# Editing a minibinder against the bacteriophage N4 receptor

The target is the outer membrane subunit of the bacteriophage N4 receptor from Enterobacterales, possibly just one domain of it.

Target sequence: MRILLAAANTAQAAGNGAARDRWLQQAEQRGLGNNALYRWLHAQRYIPGQPELALNDLTRSINIAPSANAYVARATIYRQRHNVPAAVSDLRAALELEPNNSNTQAALGYALWDSGDIAQSRKMLEQAHKGLPDDPALIRQLALREPASG

Starting binder, 84 residues: MSINENLFKFDKKGFSLEKFLDLDDIFDIMDDEDKKIFLENLKKVAVSYGKISDEELKVFEKLKNGEISASEAIEKLREIYKKN

The two are predicted to dock like this:
Amino acid sequence: MRILLAAANTAQAAGNGAARDRWLQQAEQRGLGNNALYRWLHAQRYIPGQPELALNDLTRSINIAPSANAYVARATIYRQRHNVPAAVSDLRAALELEPNNSNTQAALGYALWDSGDIAQSRKMLEQAHKGLPDDPALIRQLALREPASG
Amino acid sequence: MSINENLFKFDKKGFSLEKFLDLDDIFDIMDDEDKKIFLENLKKVAVSYGKISDEELKVFEKLKNGEISASEAIEKLREIYKKN
């Protein structure tokens, strides 16, 4: 039974949405609809075009069993919908689960900038840069925030 | 933590083909077509992460070319890992 979710997750990671959805349908038929991974994978069907359905699935996933992946996905949707406080809250929760995830640190830094917390944004972006030294978006953002060199 | 967490975390640093193929009971409920699709997806992830050996690649090439079945590919990959 749980192999269906492992297969769907592998298909998701491979970019094979058709295989993912086929195994999710089989998993649902076998009663796995109240599984946190099922809900997280089901949400991917709705990203990016149907964010309300994705939010519903991601919220259900988190309520069943919190995961960093689900918090990050929900925060991404909240940012796209300009709900900055909810995005920051979810990104902090993701970092409580995986403190050294550089991509999540960067996402939190960007959300903090949007909320006007420039000091905390800079701290998070600098931490993220240590793990992503060649990321061009981070390099550009940190350059924009640097004082003019004297 | 549960088997769910280990099987379902995909990041480059933690990825291992061996962990997926060490799960004997997982393949018992798949027919050969489902096994093949699963293996092809898994190979794609492993290649993108750079976490695949030449020996493993040869097995996946034989599967792609139809020289071996998906069940035979699983057995050959498990033989590689039993050398531990």

The binder's second helix lies against the target's Ala7, Thr10, Ala14 and Trp23. Binder loops reach the target's Ile3, Asn9 and Leu37, and salt bridges join binder Asp34 to target Arg22 and binder Lys9 to target Glu98. All structures and outcomes here are computed, not measured.

Each variant makes one edit to the reference, the best design so far.

## 1. Position 38

What does changing phenylalanine 38 to valine do to affinity? In the binder's second helix, Phe38 rests against the target's Ala7, Thr10 and Trp23.

It lowers predicted affinity sharply, and the edit is dropped. Valine reaches only Trp23, although binder Phe20 gains contact with target Ile3. The small side chain probably leaves a gap where the ring spanned neighboring target helices.

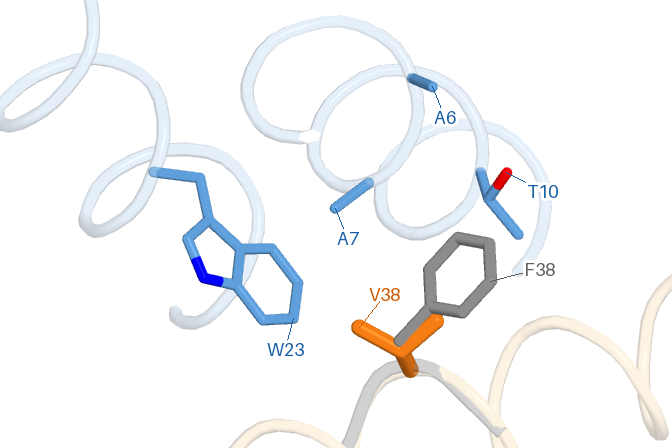
Phenylalanine 38 to valine, with the old side chain gray, the new one orange, and the target's Ala6, Ala7, Thr10 and Trp23 blue. In every panel, a dashed line is a polar contact in that particular model; the discussion ignores those that don't recur across predictions.

## 2. Position 23

Does changing leucine 23 to isoleucine improve or worsen binding? Leu23 sits in a binder loop and makes no consistent contact with the target.

It improves predicted binding, and this variant becomes the reference. Isoleucine has no consistent contact here either, but binder Asp25 gains a hydrogen bond to the backbone of target Met1. Branching closer to the main chain may settle the loop into a more useful shape.

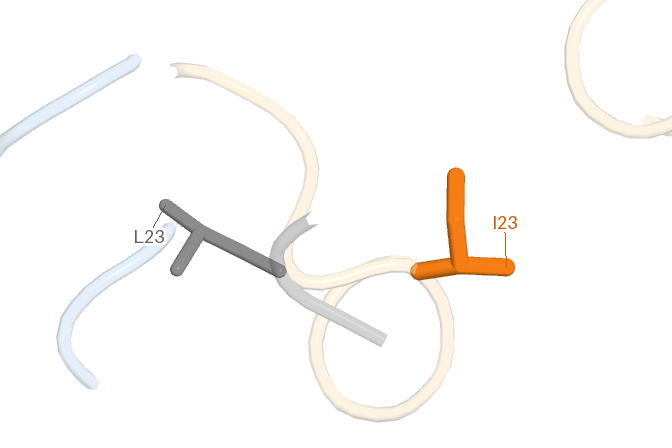
Leucine 23 to isoleucine, with the old binder overlaid on the new pose and no target residue near enough to draw.

## 3. Position 42

Is the leucine 42 to tyrosine variant a stronger or weaker binder than the reference? Leu42, in the binder's second helix, lies against target Thr10.

Weaker, by prediction, so leucine stays. Tyrosine only grazes Thr10, and the binder's Ile26, Met30 and Phe38 all lose contact with target Ile3. The long, rigid ring may fit poorly enough to shift the surrounding interface.

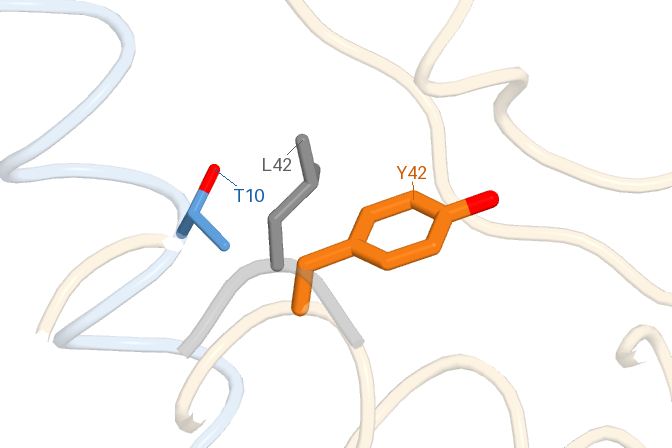
Leucine 42 to tyrosine beside target Thr10.

## 4. Position 26

Up, down or flat: where does changing isoleucine 26 to valine send binding? From a binder loop, Ile26 presses on target Ile3.

Far down in the prediction, and the edit is discarded. Valine still touches Ile3, but backbone hydrogen bonds disappear between binder Asp25 and target Met1, and between binder Lys44 and target Ala14. Removing one methyl group may be enough to change how the binder sits.

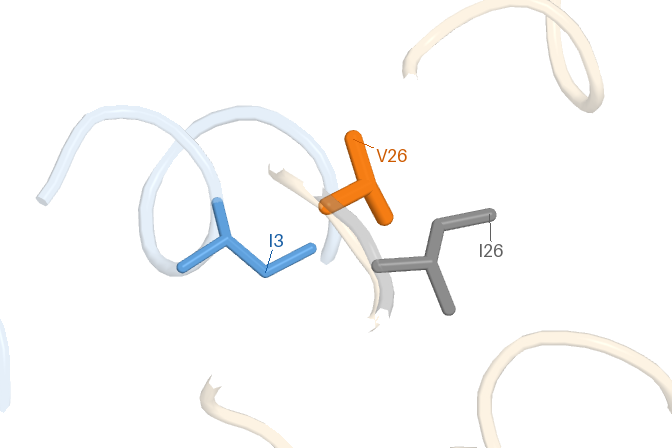
Isoleucine 26 to valine near target Ile3, with the old binder overlaid on the new pose.

## 5. Position 34

What happens to affinity when aspartate 34 becomes leucine? In the binder's second helix, Asp34 forms a salt bridge with target Arg22 and touches target Trp23.

Predicted affinity falls steeply, so aspartate is retained. The variant cannot be placed on the target with confidence, which leaves its contacts unknown. Leucine cannot pair with arginine's positive charge, and that pairing plausibly helps locate the helix.

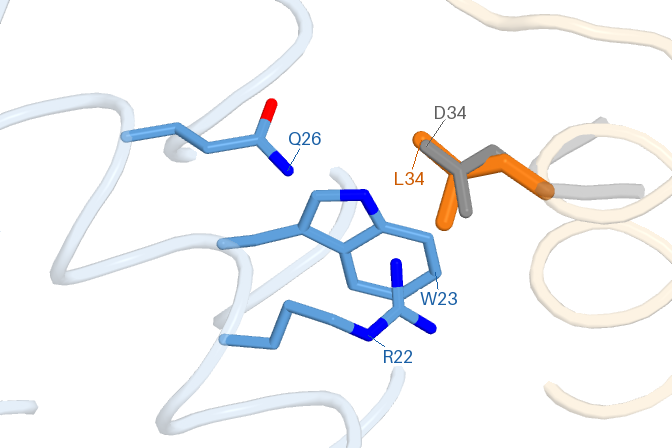
Aspartate 34 to leucine, with the variant overlaid on the earlier design's pose beside target Arg22, Trp23 and Gln26.

## 6. Position 41

Is binding better or worse after changing asparagine 41 to alanine? Asn41, in the binder's second helix, nestles against the target's Thr10, Ala11 and Ala14 and hydrogen-bonds to its Asn16.

Much worse, as modelled, and the reference stands. Alanine keeps only Thr10. Binder Asp25 also loses its bond to target Met1, while binder Met30 and Phe38 leave target Ile3. Asparagine seems to supply both shape and a polar partner, and this edit removes them together.

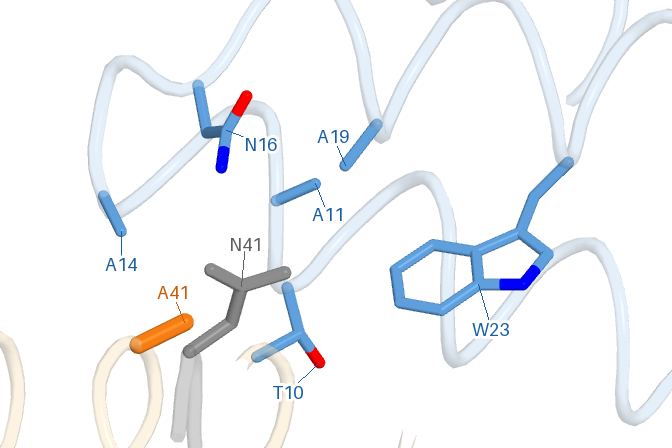
Asparagine 41 to alanine among target Thr10, Ala11, Ala14 and Asn16.

## 7. Position 10

Does the phenylalanine 10 to methionine variant bind more strongly or more weakly than the reference? In this binder loop, Phe10 lies against the target's Asn9 and Ala13.

More strongly, the prediction says, and it becomes the reference, carrying Ile23 along. Methionine touches the same residues, so the contacts do not explain the gain. A flexible chain may follow this surface more easily than a flat ring.

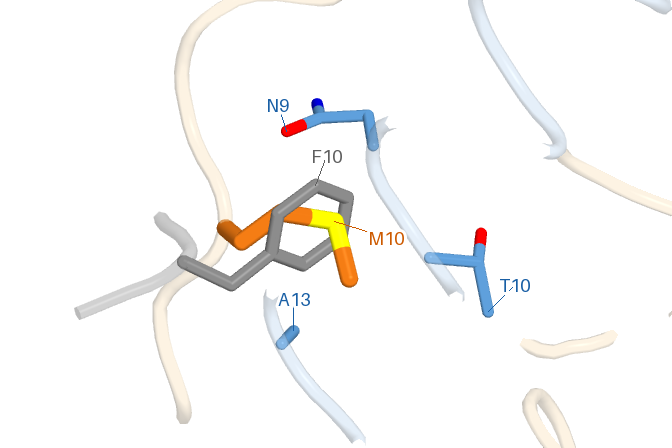
Phenylalanine 10 to methionine beside target Asn9, Thr10 and Ala13.

## 8. Position 44

Does binding go up, go down or stay flat with lysine 44 changed to tyrosine? Lys44, in the binder's second helix, leans on target Ala14 and hydrogen-bonds to its backbone.

Predicted binding goes down, so lysine stays. Tyrosine keeps the packing without the hydrogen bond. Binder Phe8 and Met10 gain contact with target Leu5 and Thr10, respectively, but binder Leu7, Lys9 and Ile23 lose their links to target Asn9, Glu98 and Ile3. A positive, flexible side chain may better suit this spot near the end of a target helix.

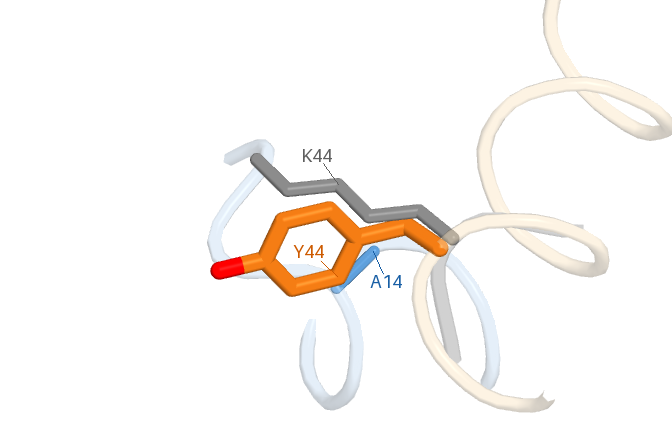
Lysine 44 to tyrosine beside target Ala14.

## 9. Position 37

How does changing isoleucine 37 to valine affect affinity? Ile37, in the binder's second helix, rests on target Trp23.

Predicted affinity holds steady, and the reference is unchanged. Valine still meets Trp23, though binder Asp34 no longer does, and binder Met10 gains target Thr10. The broad tryptophan ring apparently accepts a slightly smaller hydrophobic neighbor.

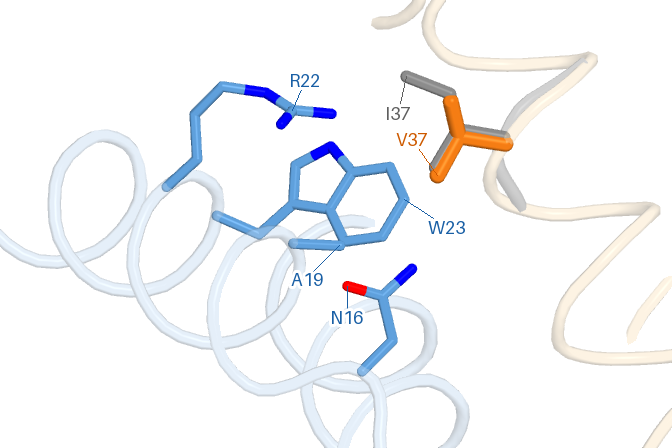
Isoleucine 37 to valine near target Asn16, Ala19, Arg22 and Trp23.

## 10. Position 7

Does changing leucine 7 to alanine help or hurt binding? In a binder loop, Leu7 touches target Leu37 and makes a backbone hydrogen bond with target Asn9.

Neither: the prediction looks neutral, and leucine remains. Alanine has no lasting target contact. Binder Phe8 picks up target Arg2, binder Asp11 approaches the similarly charged target Glu98, and binder Asn41 stops packing against target Asn16. This loop seems able to rearrange at little cost.

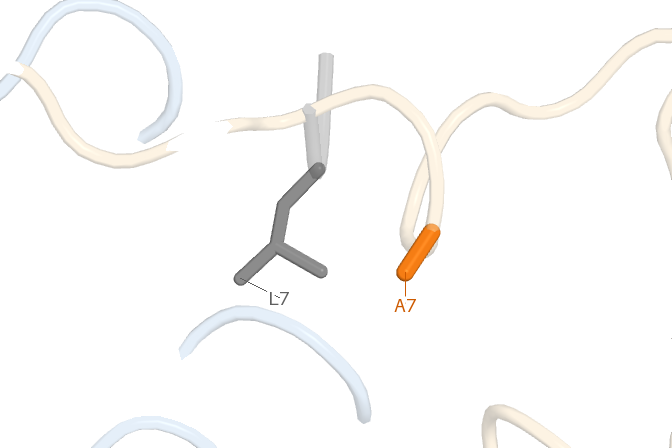
Leucine 7 to alanine, with the old binder overlaid on the new pose and no target residue within drawing range.

## 11. Position 20

Is the phenylalanine 20 to tyrosine variant stronger or weaker than the reference? Phe20, in the binder's first helix, sits against target Ala6.

It is predicted to be about on par and is not adopted. Tyrosine keeps the Ala6 contact. The ring probably does the packing either way, with the added hydroxyl finding no new partner.

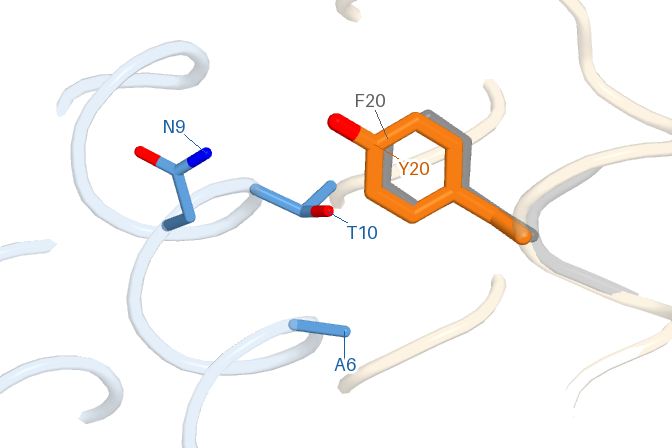
Phenylalanine 20 to tyrosine near target Ala6, Asn9 and Thr10.

## 12. Position 30

Up, down or flat: what follows from changing methionine 30 to phenylalanine? From a binder loop, Met30 touches the target's Ile3 and Trp23.

Flat, as computed, so methionine stays. Phenylalanine keeps those contacts and adds target Ala7. This hydrophobic patch appears to have room for a ring, but an extra contact does not necessarily bring a predicted gain.

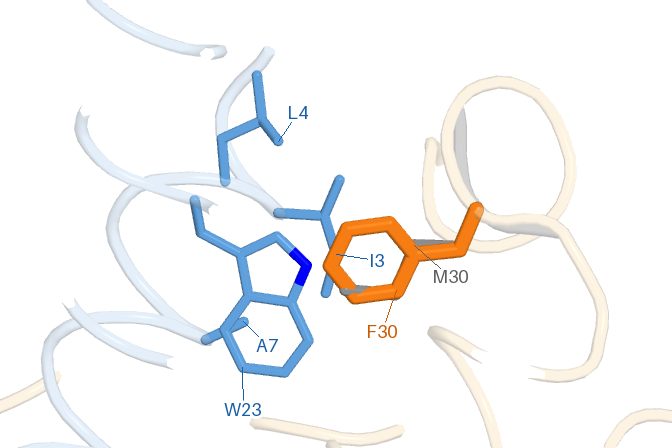
Methionine 30 to phenylalanine among target Ile3, Leu4, Ala7 and Trp23.

## 13. Position 44

What does changing lysine 44 to arginine do to affinity? The binder's helical Lys44 touches target Ala14 and donates a hydrogen bond to its backbone.

Nothing meaningful in the prediction, and lysine is kept. Arginine packs against Ala14 without the hydrogen bond, just as tyrosine does. Losing that bond therefore seems insufficient to explain variant 8, and charge or flexibility is the likelier distinction.

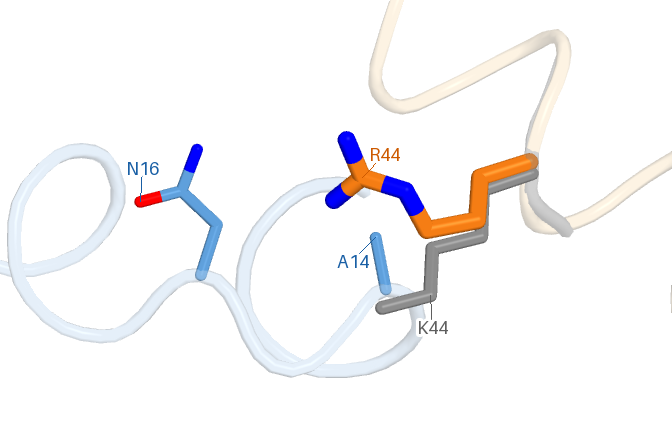
Lysine 44 to arginine near target Ala14 and Asn16.

## 14. Position 26

Does changing isoleucine 26 to valine improve or worsen binding now that the binder carries Met10? The loop residue Ile26 still lies against target Ile3.

It worsens predicted binding, though less severely than before, and is set aside. Valine keeps touching Ile3, but binder Ile23 loses that contact, and binder Asp25 loses its hydrogen bonds to the backbone of target Met1 and Arg2. Both tests suggest that the full isoleucine helps hold this loop against the start of the target chain.

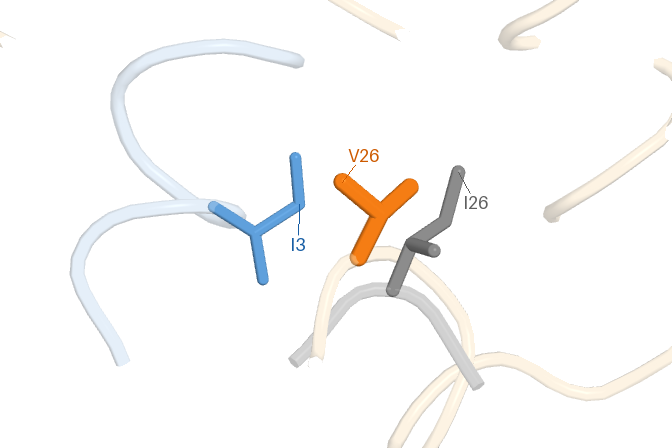
Isoleucine 26 to valine beside target Ile3.

## 15. Position 5

Is the glutamate 5 to lysine variant a stronger or weaker binder? Glu5, in a binder loop, only brushes target Arg2.

Neither: it is predicted to match the reference, which stays. Lysine makes no regular target contact, and binder Asn41 loses its packing against target Asn16. Position 5 is probably too peripheral for a charge reversal to matter.

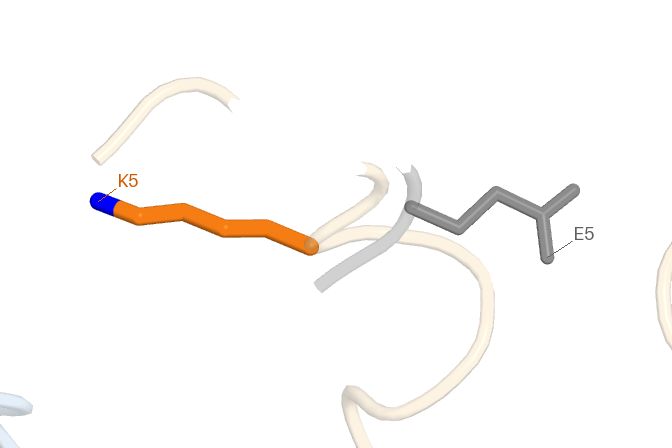
Glutamate 5 to lysine, with the old binder overlaid on the new pose and no target residue close enough to show.

## 16. Position 42

Is binding up, down or flat after changing leucine 42 to methionine? The binder's helical Leu42 rests against target Thr10.

Down, by prediction, and the edit is not kept. Methionine still meets Thr10, but binder Asp25 loses a hydrogen bond to the backbone of target Ile3, and binder Asn41 no longer packs against target Asn16. Since tyrosine also fares worse, leucine's compact, branched shape seems to matter beyond its hydrophobicity.

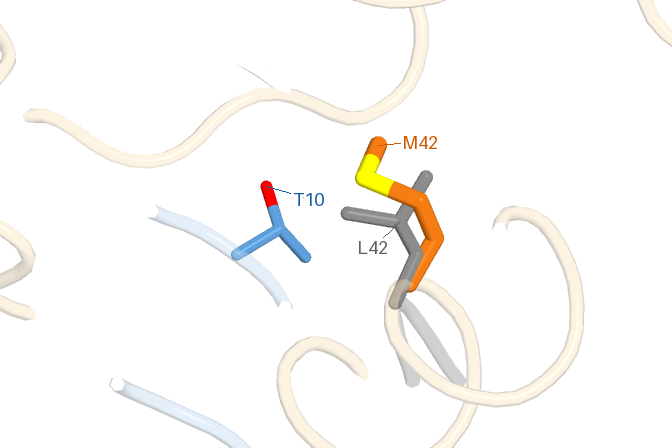
Leucine 42 to methionine beside target Thr10.

## 17. Position 8

How does affinity respond to changing phenylalanine 8 to tyrosine? In a binder loop, Phe8 lies on the target's Ala36 and Leu37.

Predicted affinity stays level, so phenylalanine remains. Tyrosine keeps Leu37 and trades Ala36 for the target's Trp40 and Ser67. The ring seems to have alternative resting places of similar value.

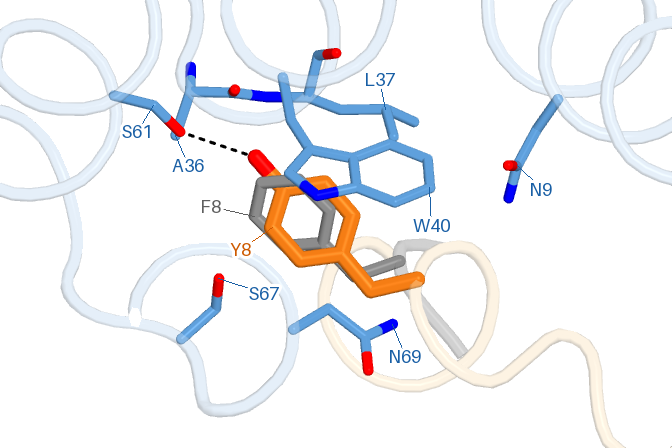
Phenylalanine 8 to tyrosine near target Ala36, Leu37, Trp40 and Ser67.

## 18. Position 8

Does changing phenylalanine 8 to arginine improve or worsen binding? The binder's Phe8 again starts against target Ala36 and Leu37.

Neither, according to the prediction, and the reference holds. Arginine only skims target Asn9 and Asn69. Binder Lys9 loses its salt bridge to target Glu98, while binder Met10 and Asp25 gain packing against target Thr10 and Met1, respectively. Neither the ring nor that salt bridge appears essential.

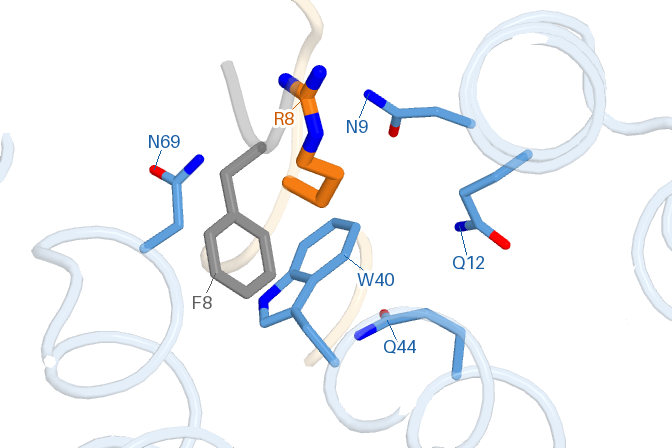
Phenylalanine 8 to arginine near target Asn9, Trp40 and Asn69, with the old binder overlaid on the new pose.

## The resulting design

The best design carries leucine 23 to isoleucine and phenylalanine 10 to methionine. It is predicted to bind far better than the start, with a confidently modelled interface in which binder Ile23 now touches target Arg2 and Ile3.

Final sequence: MSINENLFKMDKKGFSLEKFLDIDDIFDIMDDEDKKIFLENLKKVAVSYGKISDEELKVFEKLKNGEISASEAIEKLREIYKKN

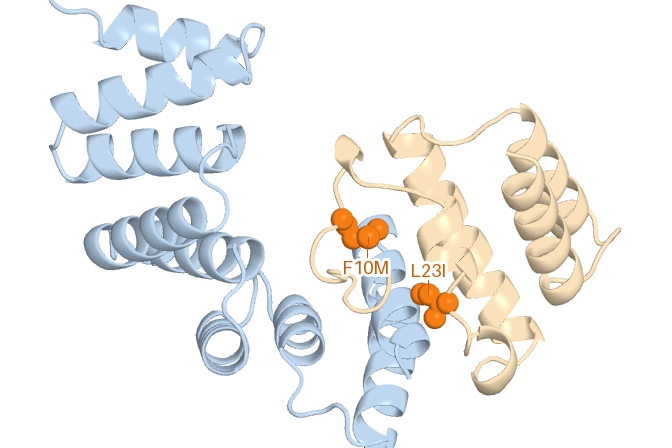
The final complex, with the target pale blue, the binder pale orange and the side chains that differ from the start as orange spheres.

## What does this target want from a binder?

The predictions favor a helix closely fitted to the target surface around Thr10 and Trp23. On the binder, that means a large hydrophobic ring at 38, a compact leucine at 42, an asparagine at 41 to meet target Asn16, and an aspartate at 34 opposite target Arg22. Position 44 does better with lysine or arginine than with tyrosine.

They also favor a hydrophobic loop around target Ile3, with isoleucines at binder positions 23 and 26. Hydrogen bonds from binder Asp25 to the target backbone tend to accompany the better designs, although that residue is never edited itself. At binder position 10, methionine is preferred to phenylalanine.

Binder positions 5, 7, 8, 20, 30 and 37 tolerate the edits tried, without predicted gain. The changes to avoid are shrinking 26, 38 or 41, removing the charge at 34, and putting a longer side chain at 42.